Mutating a minibinder against FrlR

The starting design is a 63-residue helical minibinder that sits against strands and loops of FrlR, a DNA-binding transcriptional regulator from Streptomyces.

Target sequence, possibly a single domain: MSDDDSFEVLYEYVRIADLVAADIASGRLPLGARLPGEQELADLHGVSVSTSRRVRRELVRRGLVRALPAKGTFVIRTSPVDPGHDEAPPPSP

Starting design: PSREEVIRRLFESMKEQGYPMDDDTKEEMYEIYMIIMKEKGIPEDEAKAEFEEYYRKWAEANQ

The two are predicted to dock like this:
């Protein structure tokens, strides 16, 4: 399958984090909602568990979710905690 | 979204996962609730009192 977009693989966890963040912002995942587990998230997006773990970590870094031991990860904000201009655009193919 | 609706959503999430309504689960729900209420600008003492009241009501309804 050589007609696929191989250059998009570089930032898979960022892309998936952006999709989840959009669900949070739109209210599809409202405040207090529980995120899918790492395995379920991996299955939903066709990625490894390691990639889904990076997605969760990125959402925590953005301040959108809080991970609770053995209970899961929960939505705590609808918009990220953003320090402004420190961040470069992730996709630059 | 009302403050009662947020706590009900947390309870339903725990119920769906089969977690018991024990002190550990209550404490973790409280932690999430307080983070959310702090973002809404609710004074800590007020948010704590409201969590305890809503938790009691929900626990009685779901025994």
């Amino acid at each position: 399958m050589s007609d696929d977009d191989s250059f998009e693989v570089l930032y898979e966890y960022v892309r998936i984090a952006d999709l989840v963040a959009a669900d949070i912002a739109s209210g599809r995942l409202p405040l207090g909602a529980r995120l899918p587990g790492e395995q379920e998230l991996a299955d939903l997006h066709g990625v490894s568990v390691s990639t889904s773990r990076r997605v969760r970590r990125e959402l925590v870094r953005r301040g959108l979710v809080r991970a609770l031991p053995a209970k899961g990860t929960f939505v705590i904000r609808t918009s990220p905690v953003d320090p402004g201009h420190d961040e470069a655009p992730p996709p630059s193919p | 979204p009302s403050r009662e609706e947020v706590i009900r959503r947390l309870f339903e999430s725990m119920k769906e996962q089969g977690y018991p309504m024990d002190d550990d689960t209550k404490e973790e729900m409280y932690e999430i609730y307080m983070i959310i209420m702090k973002e809404k600008g609710i004074p800590e003492d007020e948010a704590k009192a409201e969590f305890e009241e809503y938790y009691r009501k929900w626990a009685e309804a779901n025994q």

The binder's first helix lays Leu10 and Met14 against target Phe74. Its second sets Ile32, Ile35 and Ile36 against target Ile76, while Glu28, Glu31 and Glu39 form salt bridges with target Lys71, Arg66 and Arg77, respectively. Every structure and every effect on binding here is computed rather than measured. Each trial mutates the baseline, the best binder design so far.

1. Which direction does predicted binding move with isoleucine 32 to alanine? Prediction: Sharply downward. From the second helix, Ile32 touches target Arg66, Leu68, Phe74 and Ile76. With alanine, the binder cannot be placed reliably, probably because a lone methyl group leaves this largely hydrophobic patch uncovered. Ile32 stays.

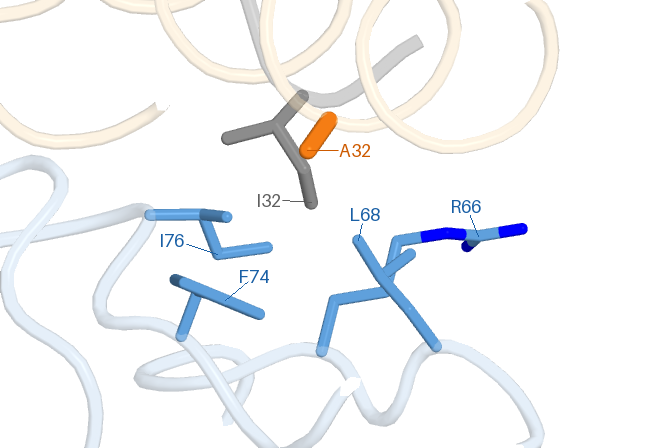
Isoleucine 32 to alanine, with the old side chain gray, the new one orange, and target Arg66, Leu68, Phe74 and Ile76 blue. In every panel, a dashed line is a polar contact in that particular model; the text follows the consensus of the predictions, so the two can differ.

2. Do arginine 9 to aspartate, threonine 25 to aspartate and isoleucine 36 to methionine tend to improve or spoil modelled binding? Prediction: They spoil it badly. In the baseline, Arg9 meets the target's Pro30–Gly32 loop, Thr25 its Lys71, and Ile36 its Leu31 and Ile76. The variant has no dependable placement and is dropped, with no single mutation identifiable as the cause.

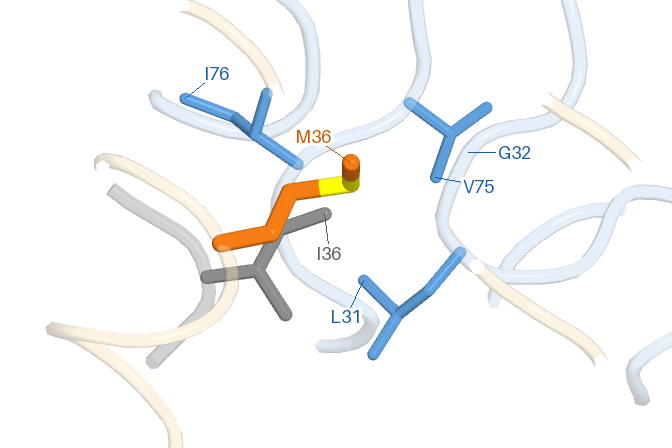
Isoleucine 36 to methionine, near target Leu31 and Ile76.

3. Would leucine 10 to threonine with glutamate 31 to methionine be expected to make a better or a worse binder? Prediction: A worse binder. Leu10 rests on target Gly32 and Phe74, and Glu31 pairs with target Arg66. The new contacts are uncertain, but threonine offers less hydrophobic surface and methionine has no charge, so either could be responsible. Neither is kept.

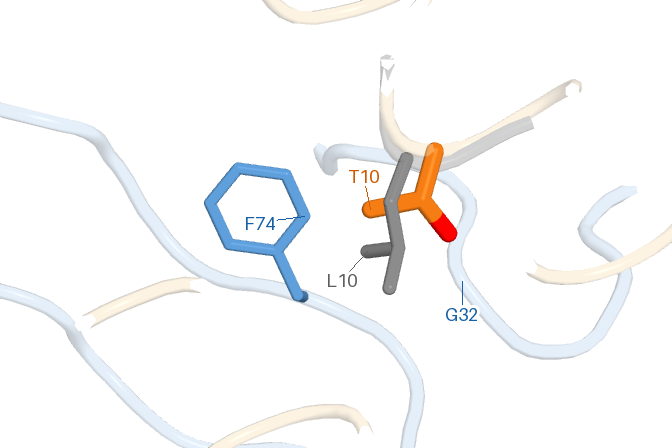
Leucine 10 to threonine, overlaid on the baseline pose beside target Gly32 and Phe74.

4. Which way does computed binding move with glutamate 28 to tyrosine? Prediction: Downward. Glu28 lies against target Leu68 and forms a salt bridge with target Lys71. Tyrosine leaves the binder's position in doubt, perhaps because it removes the charge and puts a bulky ring in its place. The baseline stands.

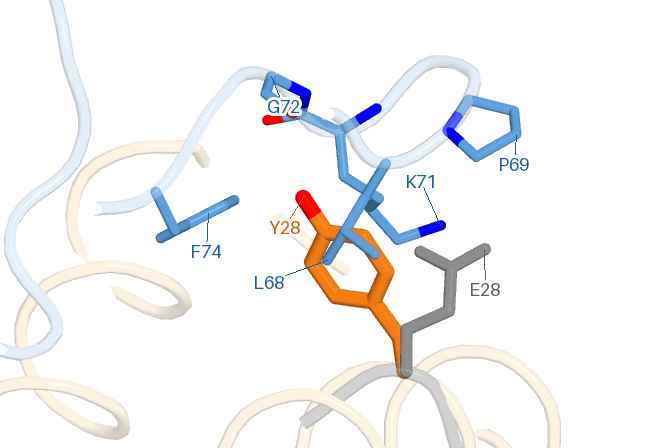
Glutamate 28 to tyrosine, overlaid on the baseline pose near target Leu68, Lys71 and Phe74.

5. Does methionine 14 to phenylalanine improve or spoil predicted binding? Prediction: It improves it, and Phe14 joins the baseline. Both side chains contact target Lys71 and Phe74, but a rigid ring may fit the lysine's carbon chain and the neighbouring aromatic ring more snugly. Along the first helix, Val6 now reaches target Leu31, Arg9 reaches target Ala33, and Ser13 hydrogen-bonds to the target's Gly32 backbone. Binder Arg9 and Tyr19 lose their hydrogen bonds to the target backbone.

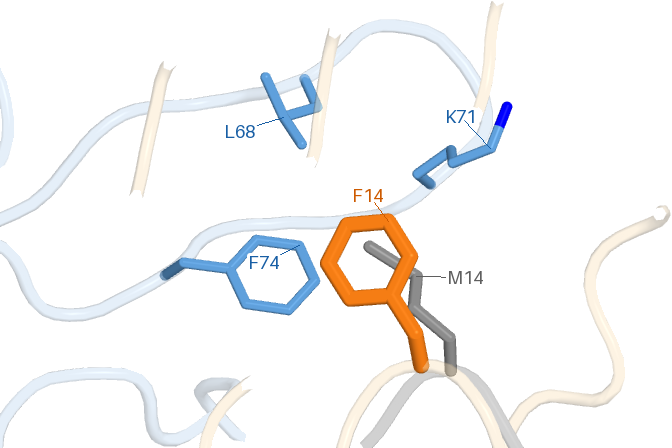
Methionine 14 to phenylalanine, with target Leu68, Lys71 and Phe74.

6. Is the modelled binder better or worse with arginine 9 to proline, glutamate 28 to alanine and isoleucine 36 to threonine? Prediction: Far worse, and the set is discarded. No trustworthy complex emerges. Proline may distort the first helix beside target Pro30, alanine cannot pair with target Lys71, and threonine brings a polar group to target Leu31 and Ile76. Any of these could contribute.

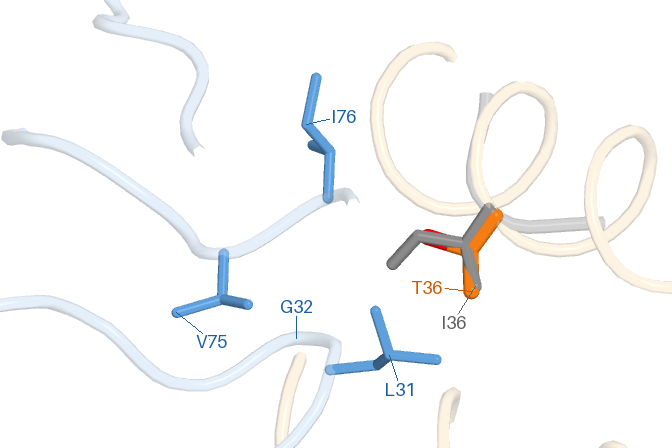
Isoleucine 36 to threonine, overlaid on the baseline pose by target Leu31 and Ile76.

7. Where does predicted binding go with arginine 9 to tryptophan? Prediction: Steeply downward. Arg9 lies against target Pro30 and Ala33, whereas the tryptophan variant finds no convincing position. This target loop may accommodate a flexible side chain but not a broad, rigid double ring. The mutation is dropped.

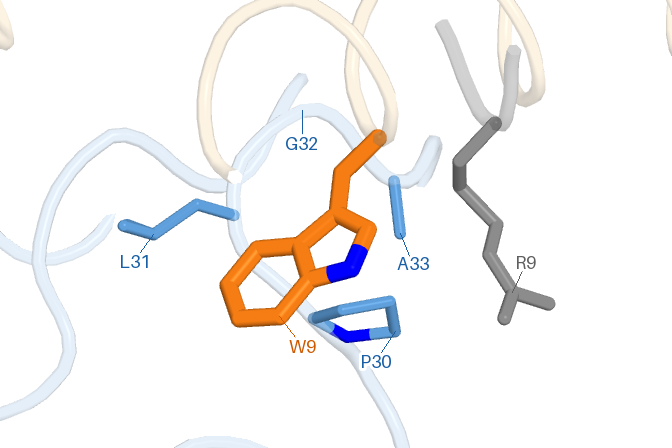
Arginine 9 to tryptophan, beside target Pro30 through Ala33.

8. Do glutamine 17 to tyrosine, isoleucine 32 to phenylalanine and isoleucine 36 to asparagine improve or spoil computed binding? Prediction: They spoil it severely. Gln17 ordinarily hydrogen-bonds to target Arg34, and both isoleucines cover target Ile76. Crowding from the rings or polarity at position 36 could explain the result, though the variant's arrangement is too uncertain to tell. None is kept.

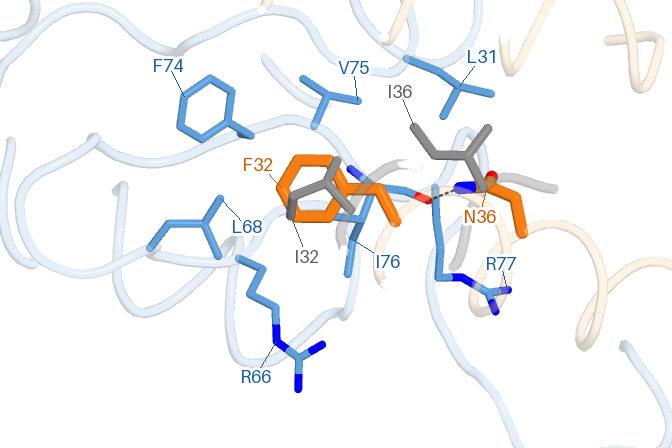
Isoleucine 32 to phenylalanine and isoleucine 36 to asparagine, facing target Leu31, Phe74 and Ile76.

9. Is isoleucine 35 to leucine expected to give a better or a worse binder? Prediction: Neither; it stays comparable. Either isomer reaches from the second helix to target Arg66 and Ile76, suggesting that the exact branching matters little here. The baseline retains Ile35.

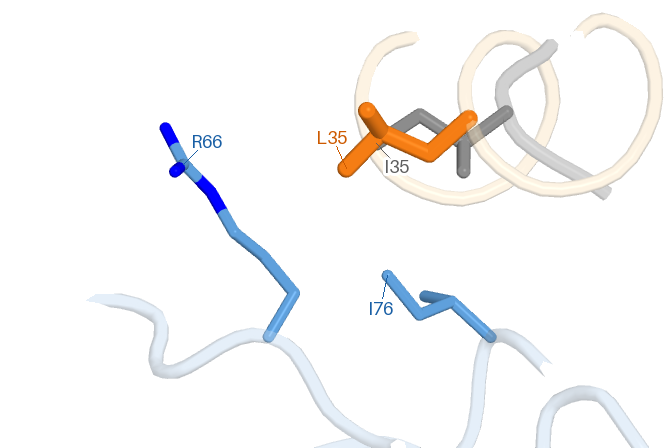
Isoleucine 35 to leucine, with target Arg66 and Ile76.

10. Which direction does modelled binding move with glutamate 39 to glutamine? Prediction: Nowhere; it stays about flat. Glutamine still leans on target Arg77 but gives up the salt bridge, and binder Arg9 loses touch with target Ala33. The charge pair seems dispensable, perhaps because water weakens its contribution. The baseline is unchanged.

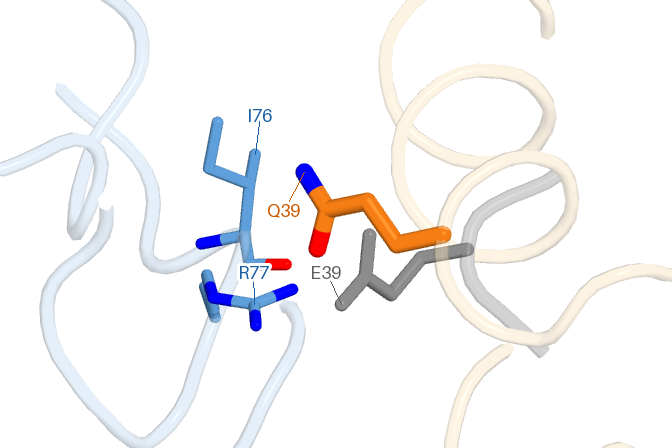
Glutamate 39 to glutamine, beside target Ile76 and Arg77.

11. Do arginine 9 to valine and glutamate 39 to asparagine improve or spoil predicted binding? Prediction: They improve it, and both are carried forward. Compact Val9 keeps the contacts with target Pro30 and Ala33 and adds Gly32. Asn39 replaces the salt bridge with hydrogen bonds to target Arg77 and the Ile76 backbone, while binder Gln17 loses its hydrogen bond to target Arg34. Shorter side chains may allow a closer fit, but the credit cannot be divided.

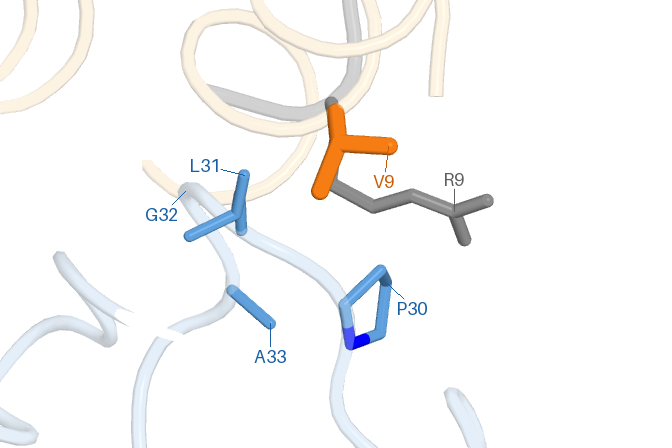
Arginine 9 to valine, alongside target Pro30 through Ala33.

12. Is the computed binder better or worse with glutamate 5 to aspartate, glutamate 28 to asparagine and isoleucine 42 to valine? Prediction: Better, and all three enter the baseline. Asn28 stays against target Leu68 and Lys71, now hydrogen-bonding to the lysine, while binder Asp24 takes over the salt bridge. Position 5 in the first helix and position 42 in a loop make no lasting target contact before or after. The rearrangement around Lys71 is a plausible cause, though Asn28 is not tested alone.

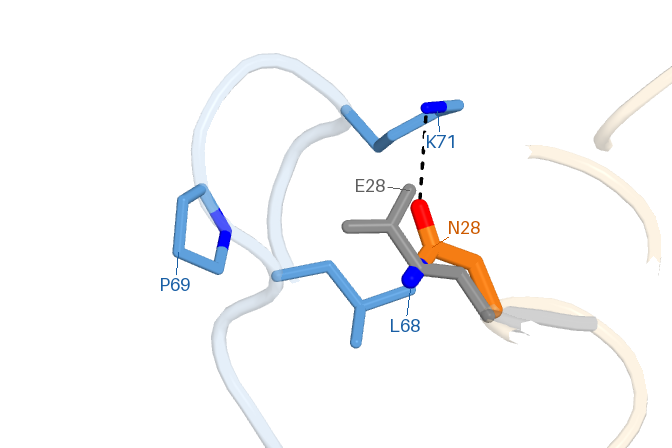
Glutamate 28 to asparagine, with target Leu68, Pro69 and Lys71.

13. Which way does predicted binding move with phenylalanine 14 to tyrosine, glutamine 17 to asparagine and aspartate 24 to glutamate? Prediction: Far downward. Tyr14 keeps target Phe74 but loses Lys71, and Glu24 only grazes that lysine where Asp24 forms a salt bridge. Asn17 still meets target Arg34 and adds a hydrogen bond. These conservative mutations together appear to loosen the hold on Lys71, and they are rejected.

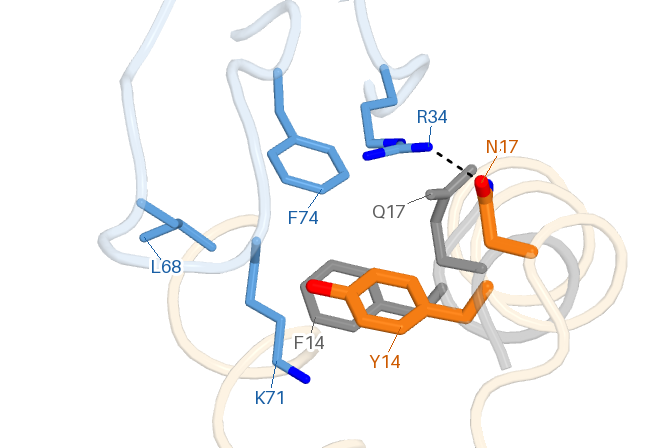
Phenylalanine 14 to tyrosine and glutamine 17 to asparagine, near target Arg34, Lys71 and Phe74.

14. Do isoleucine 32 to valine and isoleucine 36 to valine improve or spoil modelled binding? Prediction: They spoil it greatly. Val32 reaches target Leu68 and Phe74 but no longer Arg66 or Ile76, while Val36 keeps target Leu31 and Ile76. Binder Asn28 loses its hydrogen bond to target Lys71, and Tyr19 gains one to the target's Ala70 backbone. Removing one carbon from each side chain probably leaves the hydrophobic centre underfilled. Both isoleucines stay.

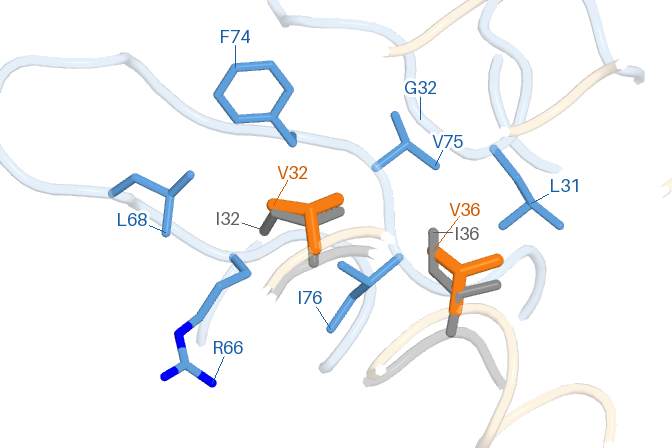
Isoleucines 32 and 36 to valine, opposite target Leu31, Arg66, Phe74 and Ile76.

15. Does tyrosine 19 to aspartate make a better or a worse predicted binder? Prediction: A worse binder. From the loop after the first helix, Tyr19 lies along target Lys71 and hydrogen-bonds to its backbone. Asp19 forms a salt bridge instead, but Phe14's contact and Asn28's hydrogen bond with that lysine disappear, and Ile32 leaves target Ile76. The new charge pair apparently cannot repay those losses, so Tyr19 remains.

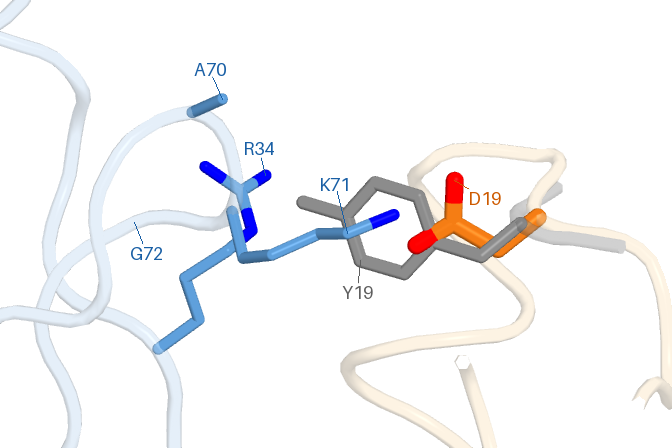
Tyrosine 19 to aspartate, near target Arg34, Ala70 and Lys71.

16. Where does computed binding go with proline 43 to serine and lysine 48 to arginine? Prediction: It stays roughly level. Neither loop position 43 nor position 48 in the third helix has a persistent target contact in either design, which likely explains the indifference. The baseline stands.

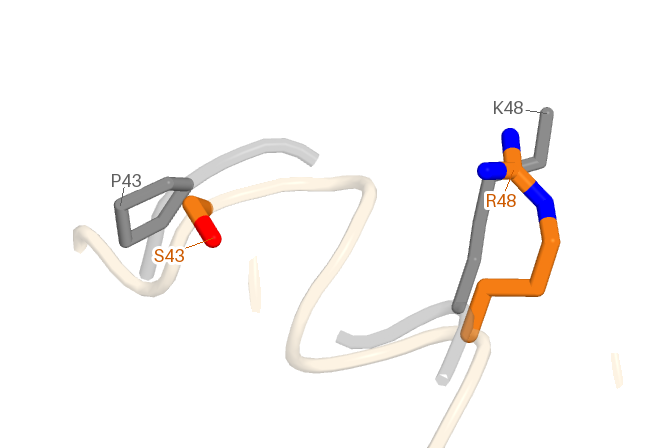
Proline 43 to serine and lysine 48 to arginine, with no target residue close enough to draw.

17. Do tyrosine 19 to isoleucine and asparagine 28 to isoleucine improve or spoil predicted binding? Prediction: They spoil it heavily, and neither is kept. Ile19 leaves target Lys71 and merely brushes Arg34. Ile28 touches target Lys71 and Phe74 but loses Leu68 and the hydrogen bond. Binder Phe14 and Asp24 also lose their contacts with Lys71, and Val6 leaves target Leu31. These hydrophobic replacements seem unable to sustain the network around the lysine.

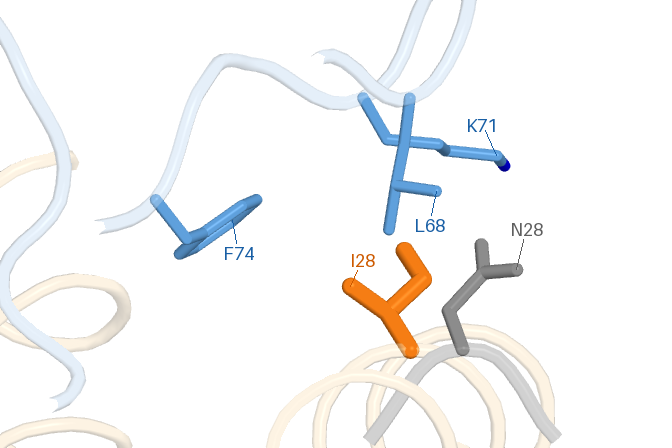
Asparagine 28 to isoleucine, with target Leu68, Lys71 and Phe74.

The best design overall comes from trial 12 and carries Asp5, Val9, Phe14, Asn28, Asn39 and Val42. Its interface is confidently modelled, and it is predicted to bind far better than the start.

Final design: PSREDVIRVLFESFKEQGYPMDDDTKENMYEIYMIIMKNKGVPEDEAKAEFEEYYRKWAEANQ

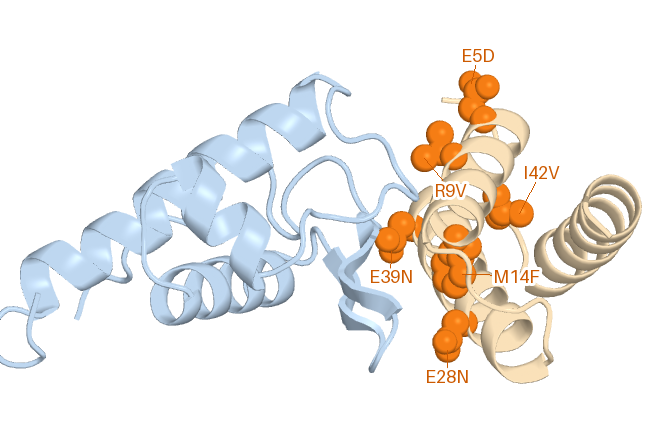
The final complex, with the target pale blue, the binder pale orange, and side chains that differ from the start as orange spheres.

Against FrlR, the predictions favor a well-filled hydrophobic centre. Binder Leu10 and Phe14 cover target Phe74, and Ile32 and Ile36 span target Leu31, Leu68, Phe74 and Ile76, while position 35 accepts isoleucine or leucine. The target's Pro30–Ala33 loop appears suited to compact Val6 and Val9, with Ser13 bonding to its backbone.

They also favor surrounding target Lys71 with both packing and polar partners: the rings of Phe14 and Tyr19, the charge of Asp24 and the amide of Asn28. At the edge, Glu31 pairs with target Arg66, and a neutral amide at position 39 suffices beside target Arg77.

The predictions argue against shrinking Ile32, placing large rings at positions 9 or 28, and trading the ring of Tyr19 for a negative charge. Polar residues at positions 10 and 36 also look unpromising, although that evidence comes only from combined mutations.